The starting design was an 87-residue minibinder for a TPM domain-containing protein from Mycobacterium. Every structure here was computed, and every shift in affinity is a prediction rather than a measurement.

The target: MTPAERVVIARAVTKLYNQRGIGLWVVYVKDFGGLTPAKWVENTMRANGFADTEAMLAVATETPEFSFRVPAAVSSGRVVAIEVIRRQRIEPAVSQREWTRAALAAAEGLANLSP

The starting binder: MSEEDKFAFLVAVPLKSGGWRIYAIPLYDEDEPSPVVVAVNGGSPEEREEAVRRARREYRRLPRRIRERIEEFVERLREEVEEEEEE

Predicted complex (target, then binder):
Amino acid sequence: MTPAERVVIARAVTKLYNQRGIGLWVVYVKDFGGLTPAKWVENTMRANGFADTEAMLAVATETPEFSFRVPAAVSSGRVVAIEVIRRQRIEPAVSQREWTRAALAAAEGLANLSP
Amino acid sequence: MSEEDKFAFLVAVPLKSGGWRIYAIPLYDEDEPSPVVVAVNGGSPEEREEAVRRARREYRRLPRRIRERIEEFVERLREEVEEEEEE
């Protein structure tokens, strides 16, 4: 991942926060150590003291696989829309090893959720 | 290593230009830390500083064995950042 790509991701995430008040963390690792993606995110958010209002996109680049955790305050009443973001946008990007596209899909998907 | 010990710890490395670069250190893998984490805990400097304070509190709760491993990675990360900023 290039420095320019990190800047693009950071801008999208900052825009999301400014527009919707949603804190999104984007994390890349080699693998999830044999855990399911959801369990890995649960462990990592707990270990780092994350608030339950924070979102995370975690990508294991070697597998590849991902988990997109959206806090209940954001996902309540929007479960279908969140699943569309996962299946229609994030999953294809991760499968094609397009890491920046995956991050932008998460940030833009959350920014475009209905009020 | 139990399932509960499998996670990544996030560390913030200060930049000479100001701001932070955040790394994920997987504590279940002997490979190098992943250098790509985009910190997004809000857009304000105050919110970013609060995230750093929170991480420091959680760090102190980790077993000594884990803290020592994190410190080894942090030293290498500081060297990497210094080399990049000298270019």

The binder's first strand and the preceding loop lay along a target helix, making backbone hydrogen bonds to its Asn43, Thr44 and Asn48. Binder Ala8 and Tyr28 met the target's Trp40, while Leu10, Ile22, Val40, Asn41 and Ala51 gathered around the target's Trp25. Each mutant altered the binder and was compared with the incumbent, the best design so far.

## Mutant 1: K6Y/A39Y

Lys6 hydrogen-bonded to target Gly33 and Asn43 and rested on Leu35; Ala39 grazed target Trp25. The pair was expected to reduce affinity. Tyr39 reached target Met1, Arg6 and Ile9 and paired backbones with Val26, but Tyr6 lost the Gly33 bond. Either change could have been responsible.

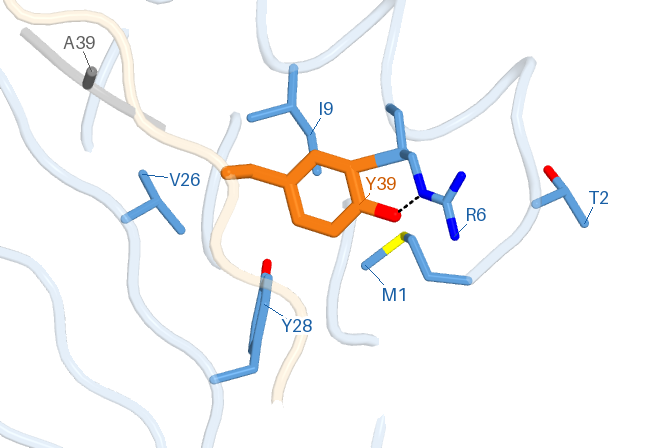
A39Y near target Arg6, Ile9 and Val26, with the old binder overlaid on the new pose (old side chain gray, new orange, target blue). In every panel, a dashed line is a polar contact in that particular model; the description keeps to bonds found in a majority of the models.

## Mutant 2: V37D

Val37, on the third strand, only brushed target Val26. Aspartate here was expected to enhance affinity, and the mutant became the incumbent. Asp37 formed a salt bridge with target Arg6, so the gain probably came from giving that positive charge a partner.

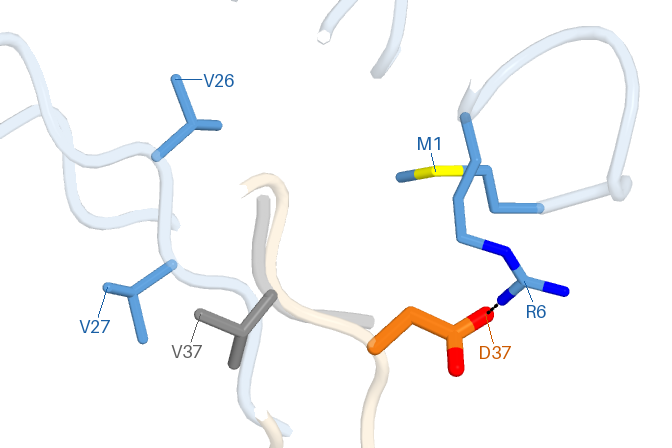
V37D with target Arg6, Val26 and Val27.

## Mutant 3: K6R/A8L

Lys6 lay by target Gly33 and Leu35, while Ala8 sat against target Trp40 and bonded through its backbone to Thr44 and Asn48. Affinity was expected to fall sharply. No reliable pose emerged. Leucine may have been too large for that spot, though the arginine could have contributed.

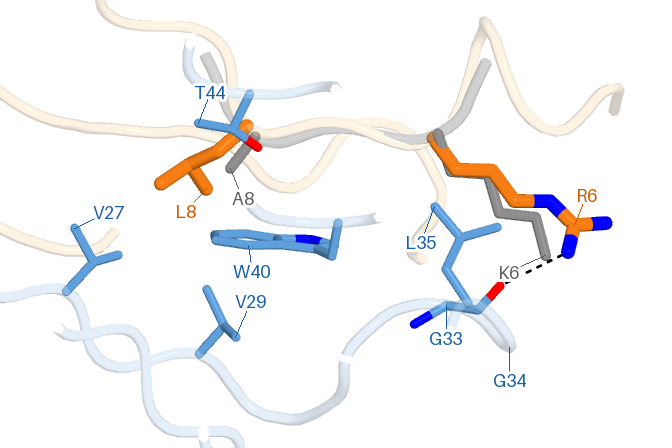
A8L and K6R with target Leu35, Trp40 and Thr44.

## Mutant 4: P26N

Pro26, on the second strand, had no consistent target contact. Replacing it was expected to reduce affinity. Asn26 had none either, and binder Phe9 slipped off target Asn48. Proline's rigidity may have supported the binder's shape.

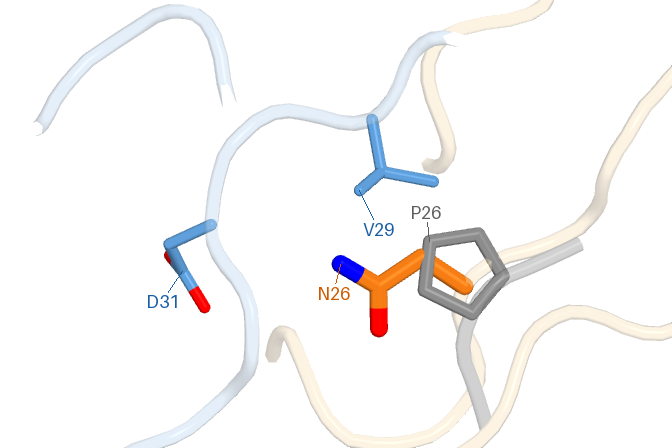
P26N near target Val29 and Asp31.

## Mutant 5: E58Q

Glu58 leaned from the binder's helix onto target Asn48 and Gly49. With glutamine, expected affinity stayed about the same. Gln58 kept both contacts and added target Ala47, suggesting that the charge mattered little.

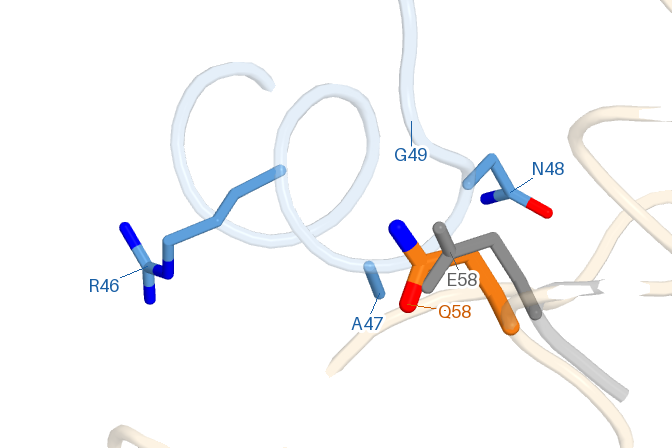
E58Q beside target Ala47, Asn48 and Gly49.

## Mutant 6: A8E/E47S

Ala8 nestled against target Trp40, and Glu47 hydrogen-bonded to target Tyr17. A large drop in affinity was expected. The complex could not be modelled with confidence. Burying a carboxylate at position 8 would be costly, and serine may have been too short to reach Tyr17.

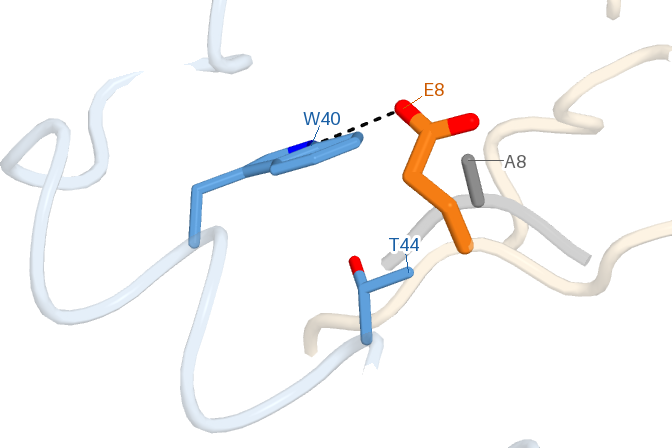
A8E with target Trp40 and Thr44.

## Mutant 7: R21I

Arg21 sat near target Arg6, one positive charge beside another. Isoleucine was expected to reduce affinity. Ile21 scarcely reached that arginine, and binder Phe9 and Glu58 lost touch with target Asn48 and Gly49, respectively. The contacts left unclear why relieving a likely repulsion did not help.

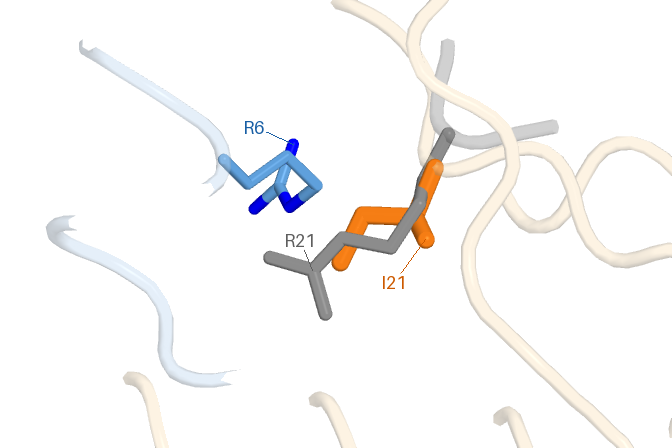
R21I near target Arg6.

## Mutant 8: Y28F/G42L

Binder Tyr28 hydrogen-bonded to the target's Trp40 and Asp31 backbone; Gly42 skimmed target Val13, Thr14 and Tyr17. Together the changes were expected to reduce affinity greatly. The pose became uncertain. Phenylalanine lacks tyrosine's hydrogen-bonding hydroxyl, and leucine may have strained a loop suited to glycine.

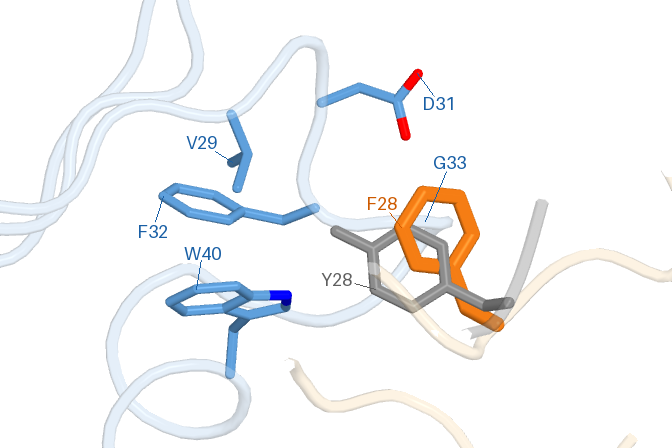
Y28F with target Asp31, Phe32, Gly33 and Trp40.

## Mutant 9: K6S/F9H

Lys6 bonded to target Gly33 and Asn43, and Phe9 lay against target Asn48. Lower affinity was expected for this mutant. Ser6 kept both bonds and His9 added one to Asn48, but binder Arg54 left target Phe50. The new bond perhaps failed to repay the lost nonpolar contact.

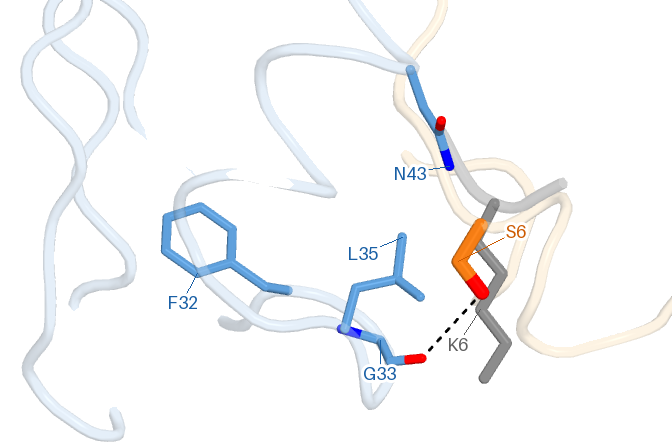
K6S with target Gly33, Leu35 and Asn43.

## Mutant 10: F7P/Y28F

Phe7 covered target Asn43, Thr44 and Ala47, while binder Tyr28 bridged target Asp31 and Trp40. The expected result was a steep loss of affinity. Again there was no trustworthy pose. Suspicion fell on the missing hydroxyl, although proline also removed a broad ring and constrained the backbone.

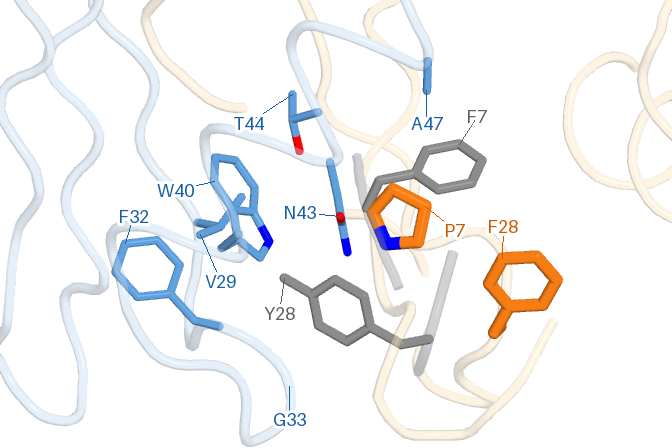
Y28F and F7P overlaid on the earlier design's pose, with target Phe32, Trp40, Asn43 and Thr44.

## Mutant 11: L10H/G43M

Leu10 fitted among target Trp25, Asn48 and Phe50, and Gly43 just reached target Tyr17. These changes were expected to reduce affinity severely. The binder found no convincing placement. Polar histidine may have suited the aromatic pocket poorly, or the loop may have needed glycine's flexibility.

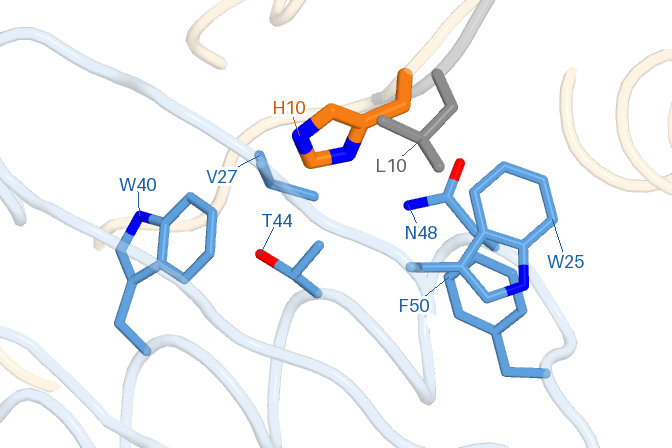
L10H overlaid on the earlier design's pose, with target Trp25, Asn48 and Phe50.

## Mutant 12: A8Q/F9Y

Ala8 and Phe9 adjoined the target helix, at its Trp40 and Asn48 respectively. Expected affinity dropped a long way. No dependable complex was obtained. Leucine, glutamate and glutamine at position 8 had now all fared this way, suggesting a lack of room, though none was tested alone.

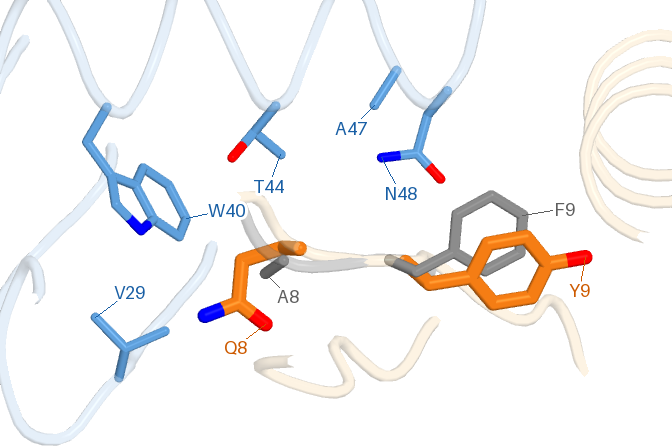
A8Q and F9Y with target Trp40, Thr44 and Asn48.

## Mutant 13: E4P/D29V

These loop residues made only glancing contacts, Glu4 with target Asn43 and Asp29 with target Lys30. The substitutions were expected to reduce affinity. Neither new residue held a contact. Binder Glu84 gained a salt bridge to target Arg6, but contacts with target Asn48, Gly49 and Phe50 were lost, hinting at a shifted pose.

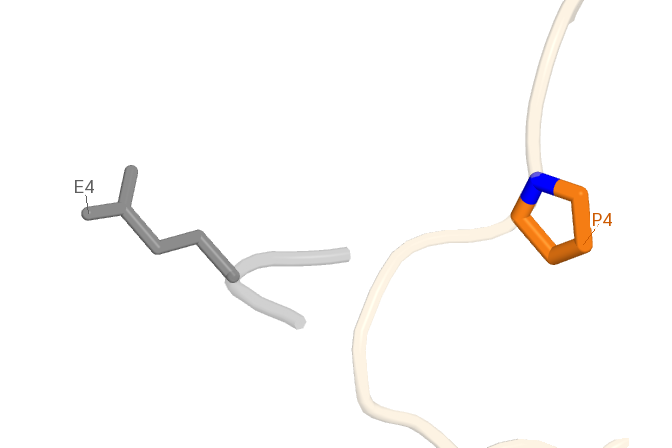
E4P, with the old binder overlaid on the new pose and no target residue close enough to draw.

## Mutant 14: N41S

Asn41, on the third strand, rested against target Trp25. Serine was expected to leave affinity essentially unchanged. It kept the contact and added a hydrogen bond to the tryptophan, which perhaps merely replaced one with water.

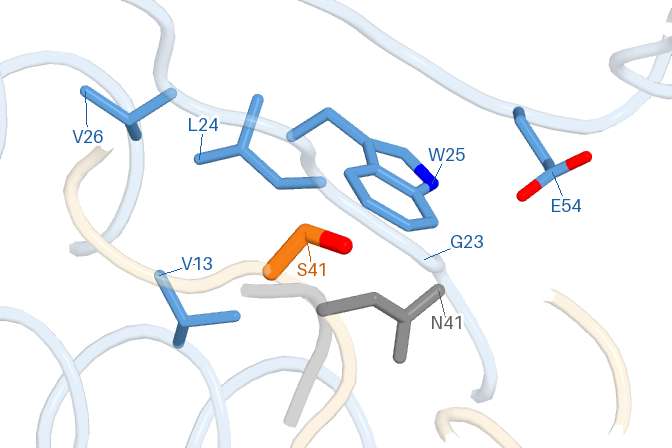
N41S with target Leu24, Trp25 and Val26.

## Mutant 15: P26Y/G43L

Pro26 made no lasting target contact, and Gly43 lightly touched target Tyr17. Much weaker affinity was expected. The pose could not be established. Both positions had figured in earlier losses, so proline and glycine may have been maintaining the binder's own conformation.

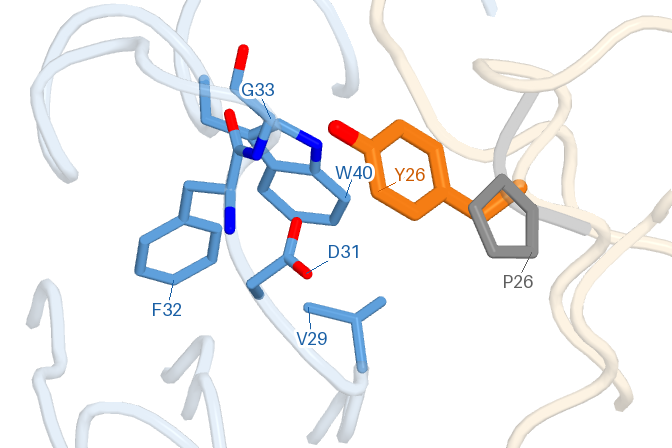
P26Y near target Val29, Asp31 and Trp40.

## Mutant 16: F7P/N41R

Phe7 spanned target Asn43, Thr44 and Ala47; Asn41 touched target Trp25. The combination was expected to reduce affinity. Pro7 retained those neighbours and Arg41 formed a salt bridge with target Glu54, but binder Lys6 lost its backbone bond to target Asn43, possibly through proline's constraint. That a pose survived F7P here pointed further toward Y28F in mutant 10.

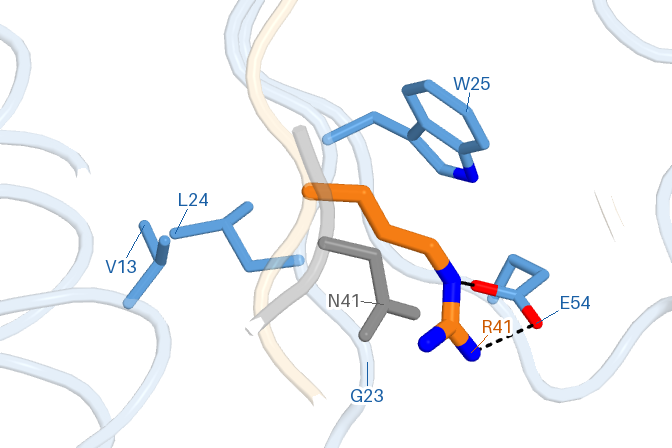
N41R with target Trp25 and Glu54.

## Mutant 17: L10F/A39L

Leu10 lay among target Trp25, Asn48 and Phe50. In the incumbent, Ala39 touched target Ile9 and paired backbones with Val26. This mutant was expected to enhance affinity, and both changes were carried forward.

Phe10 held target Asn48 and Phe50, while Leu39 met target Arg6. The backbone bond to target Val26 passed to binder Asn41, and Asp37 lost its salt bridge, suggesting that the third strand had slid. The larger ring may have filled its pocket better, but neither change was isolated.

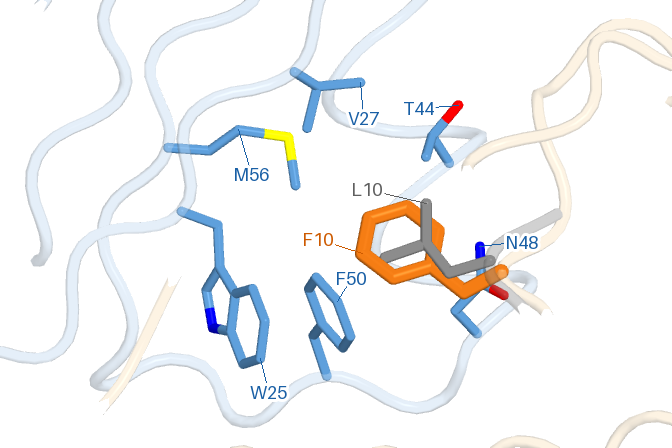
L10F among target Trp25, Val27, Asn48 and Phe50.

## Mutant 18: L39V/A55L

Leu39 lay against target Arg6, and Ala55, in the helix, had no regular target contact. Affinity was expected to rise, making this the new incumbent. Val39 now met target Trp25 and Val27, Leu55 reached target Asn48, and binder Phe10 gained target Val27 and Met56. Valine's preference for strands and leucine's longer reach may together have tightened the nonpolar core.

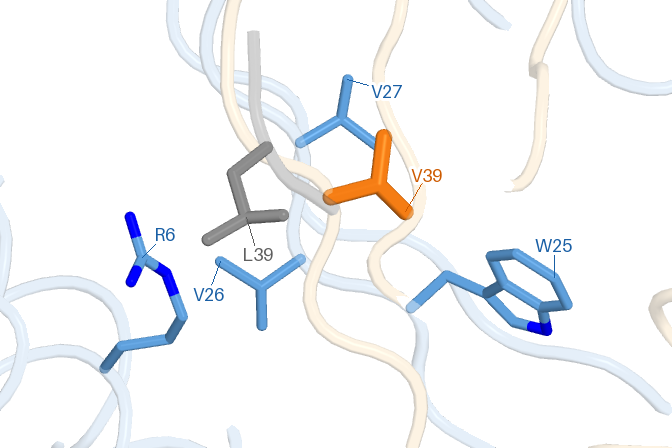
L39V with target Arg6, Trp25 and Val27.

## Mutant 19: A24F

Ala24, on the second strand, made slight contact with target Val27 and Val29. Phenylalanine was expected to reduce affinity drastically. It reached target Val27, Thr44 and Phe50, but binder Phe10 lost its contact with Thr44. The two rings probably competed for the same space.

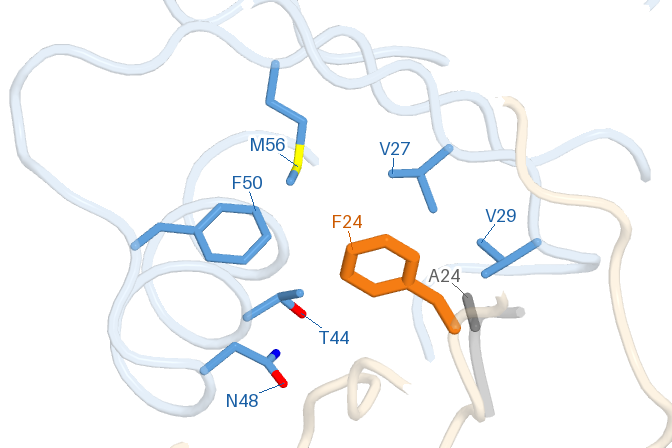
A24F among target Val27, Thr44 and Phe50.

## The final design

Mutant 18 was the best overall. It carried L10F/V37D/A39V/A55L, had a confidently modelled interface, and was expected to enhance affinity greatly over the start.

Its sequence: MSEEDKFAFFVAVPLKSGGWRIYAIPLYDEDEPSPVDVVVNGGSPEEREEAVRRLRREYRRLPRRIRERIEEFVERLREEVEEEEEE

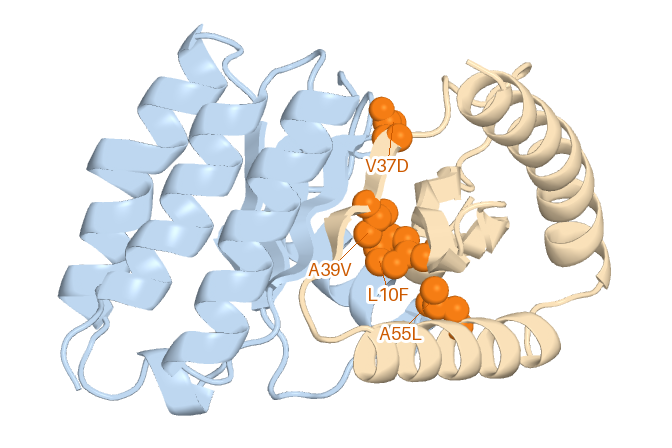
The final complex, target pale blue and binder pale orange, with side chains that differ from the start as orange spheres.

## What the target wanted

The predictions favored a binder anchored by backbone hydrogen bonds on two sides. Binder positions 3, 6, 8 and 10 held the target helix at Asn43, Thr44 and Asn48, while positions 38 and 40 paired with the target strand at Tyr28 and Val26.

Between these, the favored side chains were nonpolar and closely fitted: Phe10 in the pocket lined by target Trp25, Val27, Phe50 and Met56, Val39 beside it, and Leu55 against target Asn48. Positions 8 and 24 appeared to need something as small as alanine, and position 28 a tyrosine able to hydrogen-bond near target Trp40. Aspartate was favored at 37, although its salt bridge to target Arg6 did not persist. Position 41 tolerated serine, and 58 glutamine.

The predictions argued against crowding the core, placing a polar residue at 10, or replacing Pro26, Arg21 and probably the loop glycines, even where these hardly met the target. An extra hydrogen bond or salt bridge was no guarantee of better predicted affinity.